# Side-chain replacements in a nanobody against the toxin HicA

The target is the bacterial toxin HicA: MNARRILERILFGSKNVRFDDLIKLAEAYGFRLERTNGSHHIFIHTGVRELLNLQDVNGMAKPYQIRQLLKLVEMYSLKIGE

The starting binder is a nanobody (VHH) of 121 residues: EVQLVESGGGLVQPGGSLTLSCAASGFTDSFIVMAWYRQAPGKKRELVAGIIGREFKAYMDSVKGRFTISRDNAKNSVYLQMNSLRAEDTAVYYCARIDLSDTPPGRFYHWGQGTLVTVSS

Folding the sequences together gives this model.
């Protein structure tokens, strides 16, 4: 699922966001996987001071992880793109 | 306490324009998923337009090109510019904030009280 479709699912009220879709969304905003520590996936972005820690819980994205990503997108004015 | 207050509704002729405003207060989360819904008499409430952060905007098909959602973070407000209004746009318009909750998990809506838009010749 592409990043714009994932955002539409968040907006239009789809109940569940899969973990791999959350990863695709983060990557579309320019985050890159730095390392994995167990189920934790640690992402970095050259324009973002904070690390983004996403945890795979039974293949699903937790609401707080979605909020964490979208908070950074808002704070740093990130855009979907290259 | 979370509050959403809509304003700007009224009576307008077909082809006219209105700007709806939604002032939000009591939110402590920097993450914002905001939307406009509408409900016409005898119909279910439907999503009109939504905004995630500053950049991502989406619209129902029947309003694309006529309506524009925008946000002013300094005023903690969301707007709906409605142009080329039609009789079928007549409805009560509701501002909504959509929160993704962990406890209990799910989607939770904070609704305003609504503002009436009447498009009549």
């Amino acid at each position: 699922m592409n990043a714009r479709r994932i955002l539409e699912r968040i907006l239009f009220g789809s109940k569940n966001v899969r973990f791999d879709d959350l990863i695709k969304l983060a990557e579309a905003y320019g985050f890159r996987l730095e390392r994995t520590n167990g189920s934790h996936h640690i992402f970095i972005h050259t324009g973002v001071r904070e690390l983004l820690n996403l945890q795979d819980v039974n293949g699903m994205a937790k609401p707080y992880q979605i909020r964490q990503l979208l908070k950074l997108v808002e704070m740093y004015s990130l855009k979907i793109g290259e | 306490e979370v509050q959403l207050v809509e304003s700007g509704g009224g009576l307008v002729q077909p082809g006219g324009s209105l700007t709806l405003s939604c002032a939000a207060s009591g939110f402590t989360d920097s993450f914002i998923v905001m939307a406009w819904y509408r409900q016409a008499p005898g119909k279910k409430r439907e999503l009109v337009a939504g905004i995630i952060g500053r950049e991502f905007k989406a619209y129902m098909d029947s309003v694309k090109g006529r309506f524009t959602i925008s946000r002013d973070n300094a005023k903690n407000s969301v707007y709906l510019q409605m142009n080329s209004l039609r009789a079928e746009d007549t409805a009560v318009y509701y501002c909504a904030r959509i929160d993704l909750s962990d406890t209990p998990p799910g989607r939770f809506y904070h609704w305003g009280q609504g503002t009436l838009v009447t498009v009549s010749s």

The site on HicA is mostly helical. Target residues Leu7, Ile10, Leu11, Phe12 and Leu70 offer a hydrophobic surface, with Gly13 in an adjoining loop, while Pro63, Tyr64, Arg67, Lys71 and Glu74 form a stretch of mixed nonpolar and charged character. The nanobody meets this site mainly through its CDR2 and CDR3 loops. Numbering is sequential along each chain and follows no antibody scheme.

All structures and changes in binding described here are computed predictions, not measurements. Each step makes one replacement in the baseline, the best design up to that point.

## Step 1: F31Q

The binder's Phe31, in CDR1, has no lasting contact with HicA. With glutamine in its place, predicted binding is unchanged. Gln31 makes no lasting contact either, which suggests that the aromatic ring is dispensable. The starting design remains the baseline.

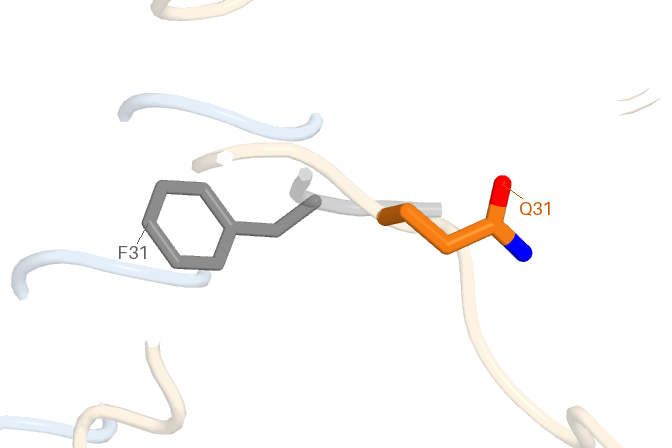
F31Q, with the old binder laid onto the new pose, the old side chain gray and the new one orange; target residues, blue in close-ups, are too distant to appear. These views use one predicted model apiece and draw its polar contacts as dashes; the description keeps to bonds found in a majority of the models.

## Step 2: I52L

Ile52, in CDR2, packs against the target's Leu7, Ile10, Leu11 and Leu70. Its isomer leucine greatly reduces predicted binding and is rejected. Leu52 retains only Leu70, and the binder's Arg107 loses its hydrogen bonds to the target backbone. Since size and hydrophobicity hardly change, shape is the likely cause: isoleucine branches nearer the backbone and seems to fit this patch more closely.

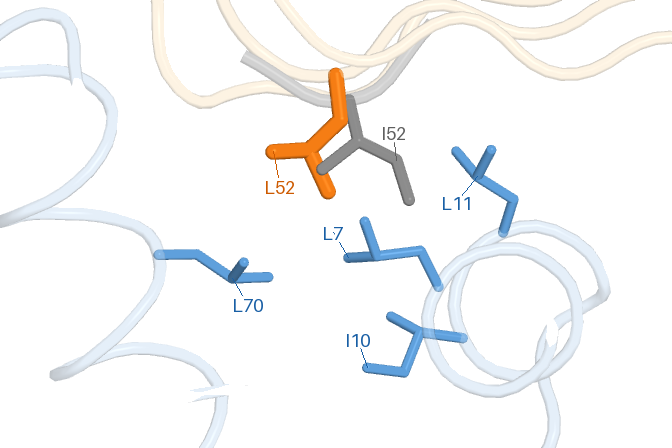
I52L among the target's Leu7, Ile10, Leu11 and Leu70.

## Step 3: G50L

Gly50, also in CDR2, just grazes the target's Leu11. The leucine variant is far inferior by the score, so glycine stays. The variant cannot be placed on HicA with confidence, leaving no new contacts to interpret. One plausible reading is that a bulky side chain has no room here.

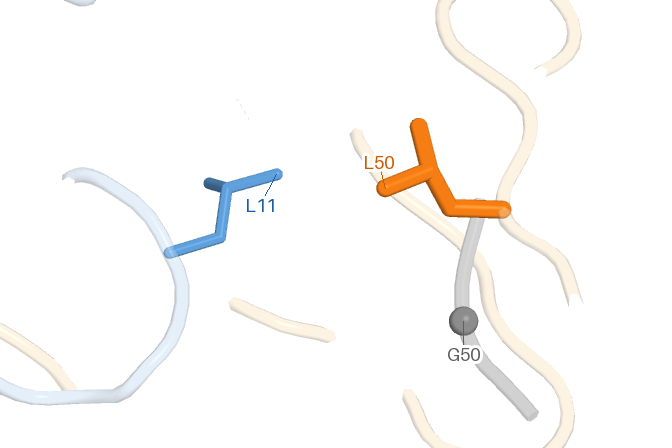
G50L beside the target's Leu11.

## Step 4: R107Q

In CDR3, Arg107 hydrogen-bonds to the backbone of the target's Ile10 and Leu11 and rests against Gly13. Glutamine leaves predicted binding unchanged, and the baseline stands. Gln107 still rests on Gly13 and bonds to the target backbone at Ile10, Gly13 and Ser14. A neutral amide can apparently serve this loop about as well as a charged group.

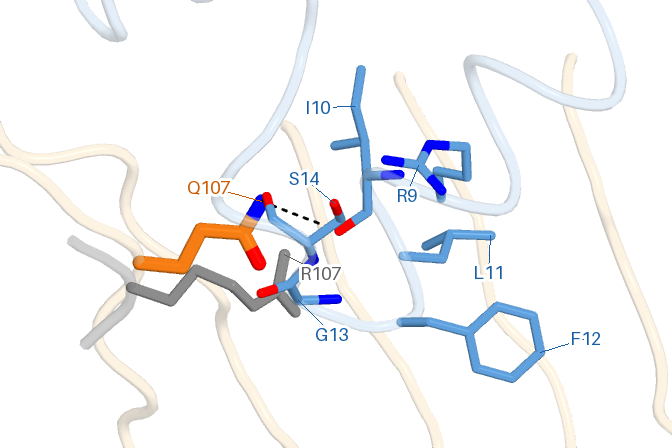
R107Q with the target segment from Arg9 to Ser14.

## Step 5: F56Y

The ring of Phe56, in CDR2, lies against the target's Arg4, Leu7 and Glu8. Tyrosine adds a hydroxyl to that ring, and predicted binding is reduced. Tyr56 keeps only Leu7, while the binder's Ile52 loses its packing with the target's Leu7 and Ile10. Accommodating the polar tip may shift the loop off the hydrophobic patch. Phenylalanine is retained.

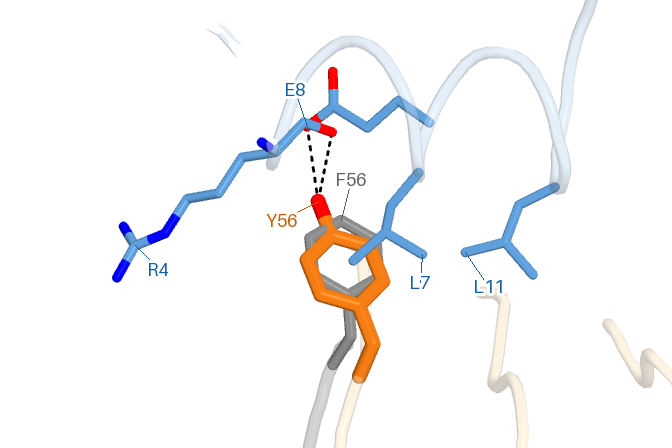
F56Y with the target's Arg4, Leu7, Glu8 and Leu11.

## Step 6: R107K

Lysine keeps the positive charge of the binder's Arg107 but lacks the guanidinium group, a versatile hydrogen-bond donor, at a position that bonds to the target's Ile10 and Leu11. Predicted binding is about the same, and arginine stays. Lys107 finds no steady partner, but the binder's Phe56 and Ile98 gain packing on the target's Leu11. Either the hydrogen bonds contribute little or this packing offsets their loss.

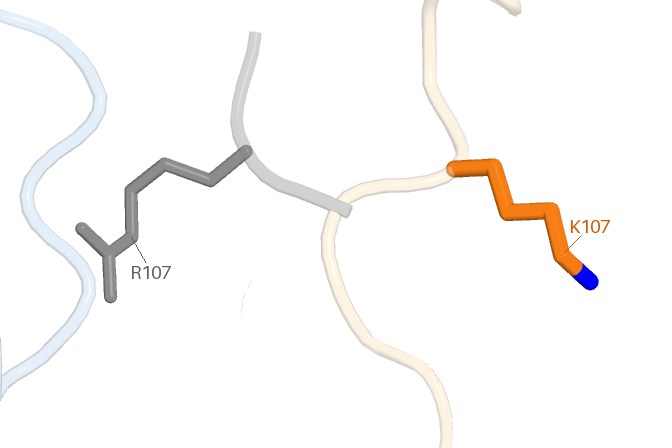
R107K, with the old binder laid onto the new pose and no target residue near enough to draw.

## Step 7: D102Y

Asp102, in CDR3, touches the target's Pro63 and Tyr64, hydrogen-bonds to the Tyr64 backbone and forms a salt bridge with Arg67. Replacing it with tyrosine leaves predicted binding unchanged, so the baseline holds. Tyr102 only brushes Pro63. The contacts do not explain why so much can be lost at no apparent cost, a reminder that a well-connected residue need not be essential.

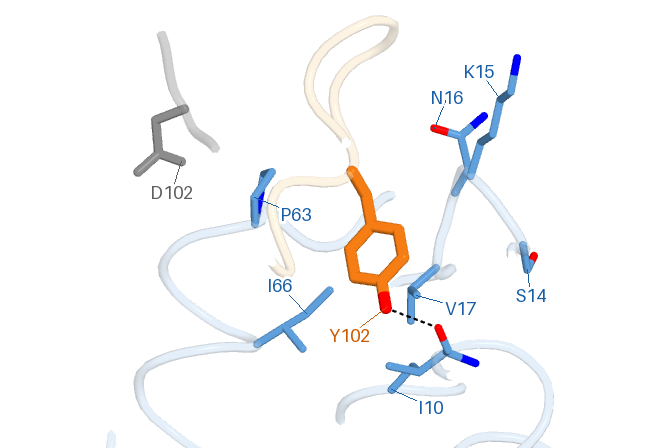
D102Y, with the old binder laid onto the new pose and target residues including Ile10, Ser14, Pro63 and Ile66.

## Step 8: S101T

Ser101, in CDR3, makes glancing contact with the target's Pro63 and Arg67. Threonine adds a methyl group, and predicted binding is improved, so S101T enters the baseline. Thr101 makes the same faint contacts, which leaves the gain unexplained. The extra nonpolar bulk might help the loop settle against the target.

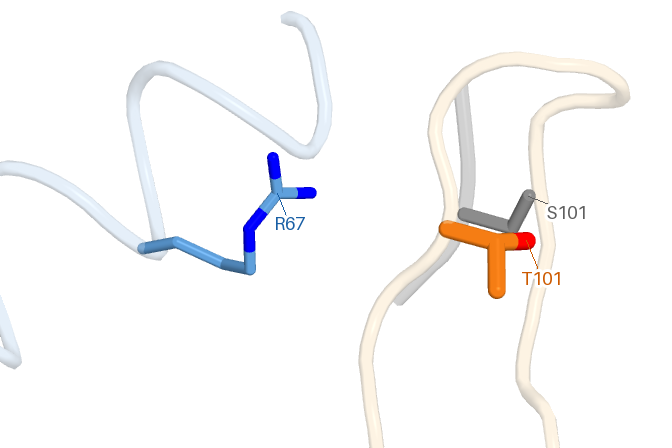
S101T near the target's Arg67.

## Step 9: S30T

The same replacement is made at Ser30 in CDR1, which lies just within reach of the target's Glu74. Here predicted binding is unchanged, and serine is kept. Thr30 does pack against Glu74, but a small added contact with a charged side chain appears to be worth little.

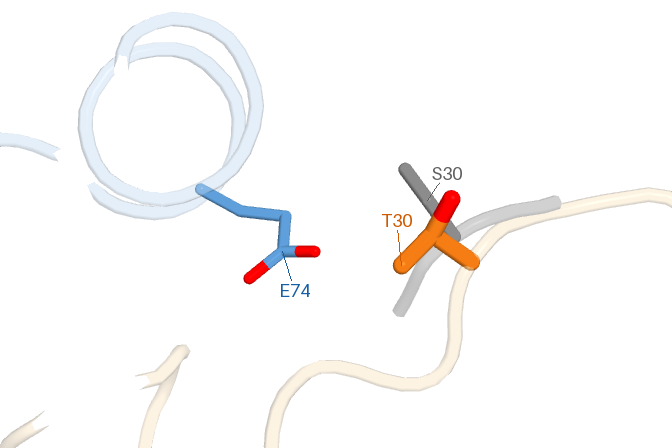
S30T next to the target's Glu74.

## Step 10: F56Q

A flexible amide replaces the binder's Phe56 ring, which covers the target's Arg4, Leu7 and Glu8. The variant is inferior by the score and is dropped. Gln56 touches the target's Leu7 and Tyr29, and the binder's Arg54 loses its salt bridge with the target's Glu74. Glutamine probably lacks the broad nonpolar face that suits this helix.

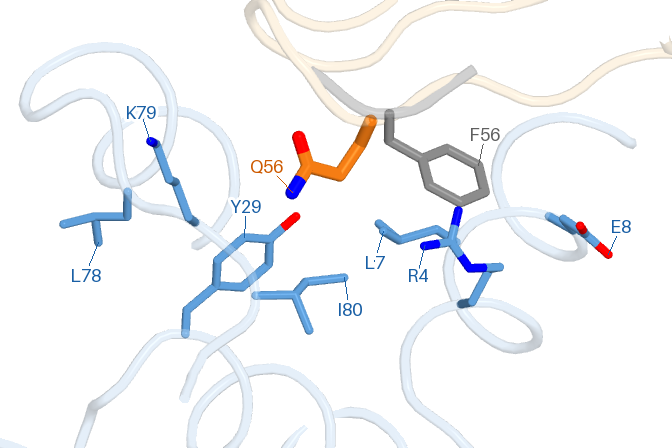
F56Q with target residues including Arg4, Leu7, Glu8 and Tyr29.

## Step 11: T101V

The binder's Thr101 lightly touches the target's Pro63 and Arg67, and valine swaps its hydroxyl for a methyl. Predicted binding holds level, so threonine stays. Val101 packs against Arg67, which also gains a salt bridge from the binder's Asp29, while the binder's Asp102 and Arg107 lose hydrogen bonds to the target backbone. These shifts may cancel, and the hydroxyl seems unnecessary.

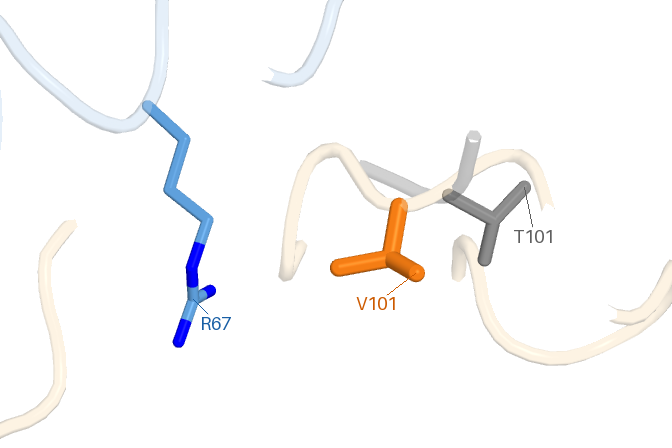
T101V beside the target's Arg67.

## Step 12: R107T

The binder's Arg107, which reaches the target's Ile10, Leu11 and Gly13, becomes a short, branched threonine. Predicted binding is reduced, and arginine is retained. Thr107 only skims the target's Gly13 and Ser14. Lost hydrogen bonds are an incomplete explanation, because lysine loses them without penalty in the earlier baseline. Arginine, glutamine and lysine are all longer and more flexible, which may be what this position needs.

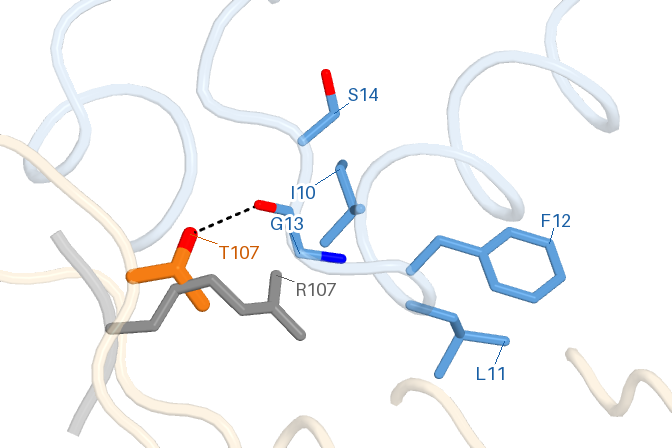
R107T with the target segment from Ile10 to Ser14.

## Step 13: F31R

Arginine brings a positive charge to the binder's position 31, where phenylalanine has no steady target partner. The result is inferior by the score and is set aside. Arg31 has no steady partner either, so direct contacts do not account for the drop. Since neutral glutamine is tolerated, repulsion from the target's nearby Arg67 and Lys71 is a reasonable guess.

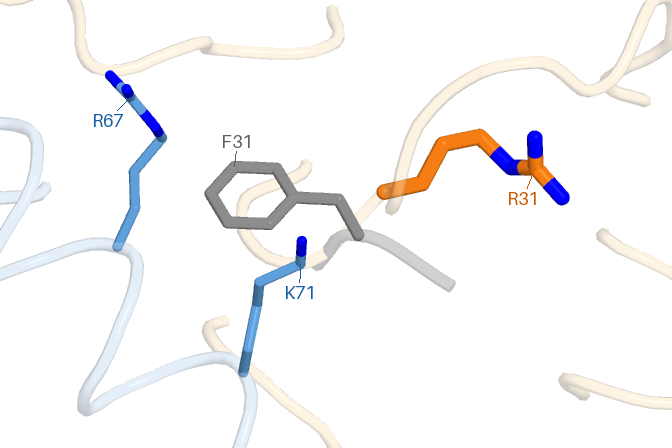
F31R with the target's Arg67 and Lys71.

## Step 14: I98V

Ile98, in CDR3, makes only marginal contact with the target's Leu11. Shortening it to valine reduces predicted binding, so isoleucine stays. Val98 grazes the target's Ile10 and Leu11, and although some contacts form elsewhere, the binder's Arg54, Asp102 and Arg107 all lose polar interactions. The extra carbon of isoleucine may support the arrangement of the surrounding loops.

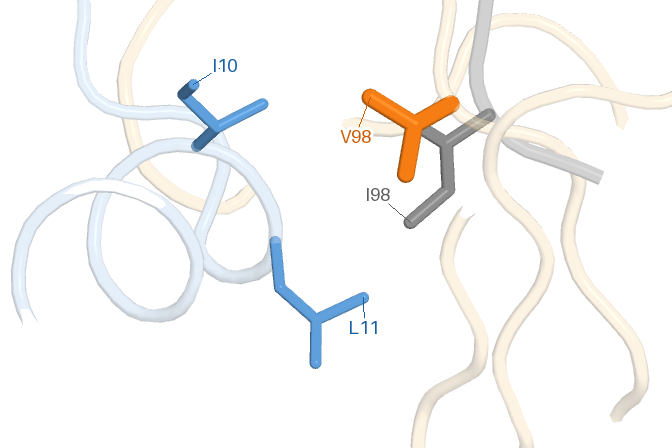
I98V near the target's Ile10 and Leu11.

## Step 15: F56W

Tryptophan puts a larger ring system where the binder's Phe56 meets the target's Arg4, Leu7 and Glu8. Predicted binding is reduced, and the baseline stands. Trp56 keeps Leu7 and Glu8 but loses Arg4, and the binder's Ile52 and Arg107 lose interactions with the target's Leu11. Taken with tyrosine and glutamine, this suggests a preference for a nonpolar ring of phenylalanine's size.

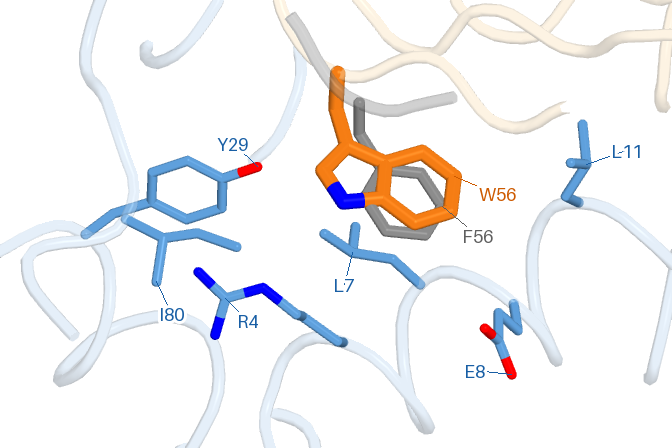
F56W with target residues including Arg4, Leu7, Glu8 and Leu11.

## Step 16: G53N

Gly53, in CDR2, scarcely reaches the target's Glu74. With asparagine here the design is superior by the score and becomes the baseline. Asn53 hydrogen-bonds to the target's Glu74 and to the backbone of Leu70, and packs against Val73 and Glu74. The binder's Asp29 also gains a salt bridge with the target's Lys71. The amide probably fills unused space where polar partners are available.

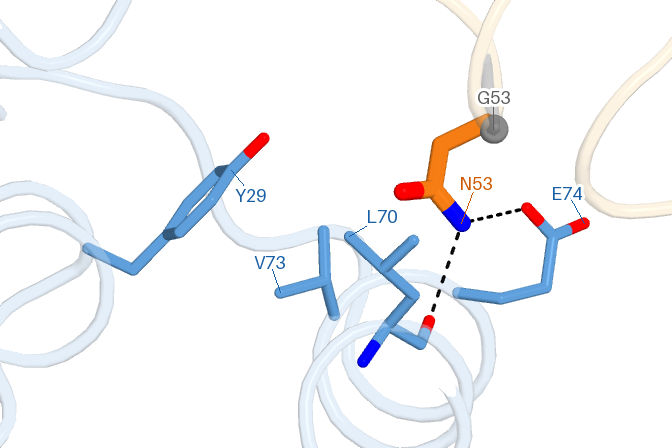
G53N with the target's Tyr29, Leu70, Val73 and Glu74.

## Step 17: K57T

Lys57 belongs to CDR2 but makes no persistent contact with HicA. Predicted binding is unchanged with threonine, which is not carried forward. Thr57 likewise stays clear of the target. A salt bridge appears between the binder's Glu55 and the target's Lys79 without any evident benefit, perhaps because water competes well for such charges.

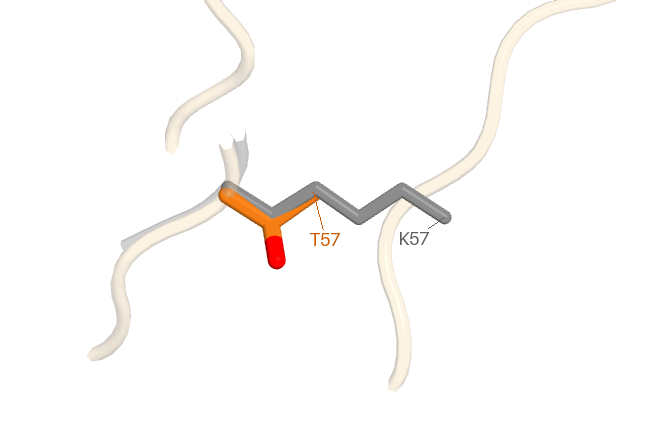
K57T, with no target residue close enough to be drawn.

## Step 18: V33I

Val33, in CDR1, lightly touches the target's Leu11, and isoleucine extends it by one carbon. This improves predicted binding, and V33I joins the baseline. Ile33 brushes both Ile10 and Leu11 of the target, and the binder's Leu100 gains packing on the target's Arg67, though some polar contacts lapse elsewhere. Better filling beside the hydrophobic patch is plausible, but such light contacts do not establish it.

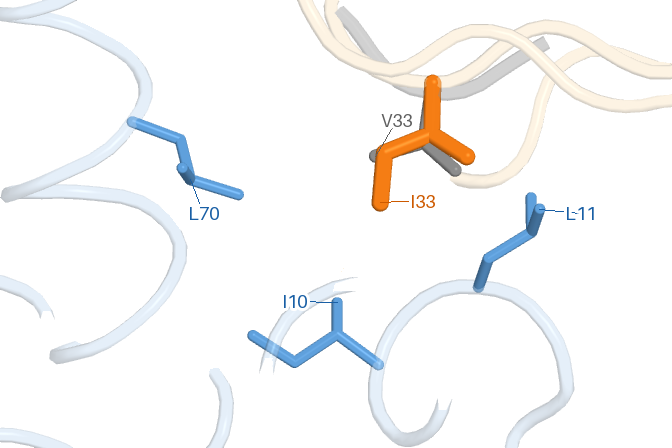
V33I with the target's Ile10, Leu11 and Leu70.

## Step 19: T101M

In this baseline, the binder's Thr101 grazes the target's Pro63 and Tyr64. The longer methionine leaves predicted binding unchanged, and threonine is kept. Met101 packs against the target's Arg67, while other packing contacts are both gained and lost. With valine and methionine each matching threonine, the position seems to accept several side chains larger than serine.

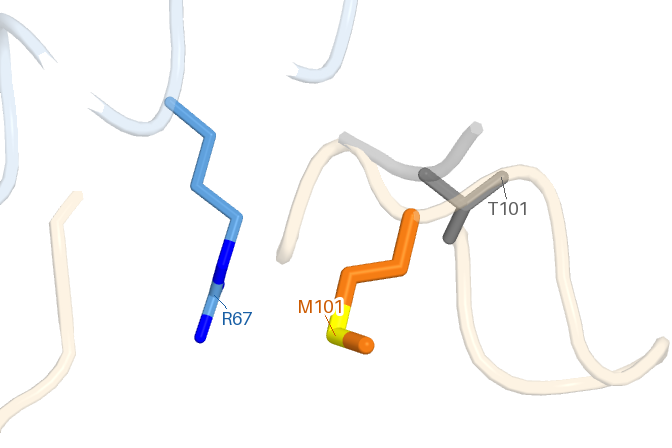
T101M beside the target's Arg67.

## The resulting design

The best design overall carries V33I, G53N and S101T: EVQLVESGGGLVQPGGSLTLSCAASGFTDSFIIMAWYRQAPGKKRELVAGIINREFKAYMDSVKGRFTISRDNAKNSVYLQMNSLRAEDTAVYYCARIDLTDTPPGRFYHWGQGTLVTVSS

Its predicted binding is greatly improved over the start, and its interface is modelled with confidence.

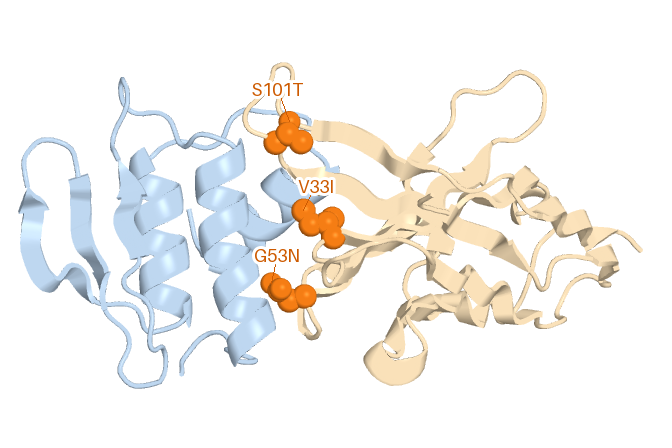
The whole final complex, with HicA pale blue, the nanobody pale orange and the side chains from V33I, G53N and S101T as orange spheres.

## What HicA wants from a binder

The predictions favor a closely fitted nonpolar surface over the target's Leu7, Ile10, Leu11 and Leu70. On the binder, this means isoleucine at 52 and phenylalanine at 56, supported by isoleucine in preference to valine at 33 and 98, with glycine kept at 50.

Beside that patch, they favor polar partners for the target's Glu74. The binder's Asn53 supplies a hydrogen bond, and its Arg54 and Arg71 form salt bridges in the final model, although neither arginine is tested by replacement. CDR3 allows more freedom: position 101 accepts threonine, valine or methionine, position 102 aspartate or tyrosine, and position 107 a long polar side chain such as arginine, glutamine or lysine.

The predictions weigh most heavily against leucine at binder position 50 or 52. They also disfavor a larger or more polar residue at 56, arginine at 31, serine at 101 and threonine at 107.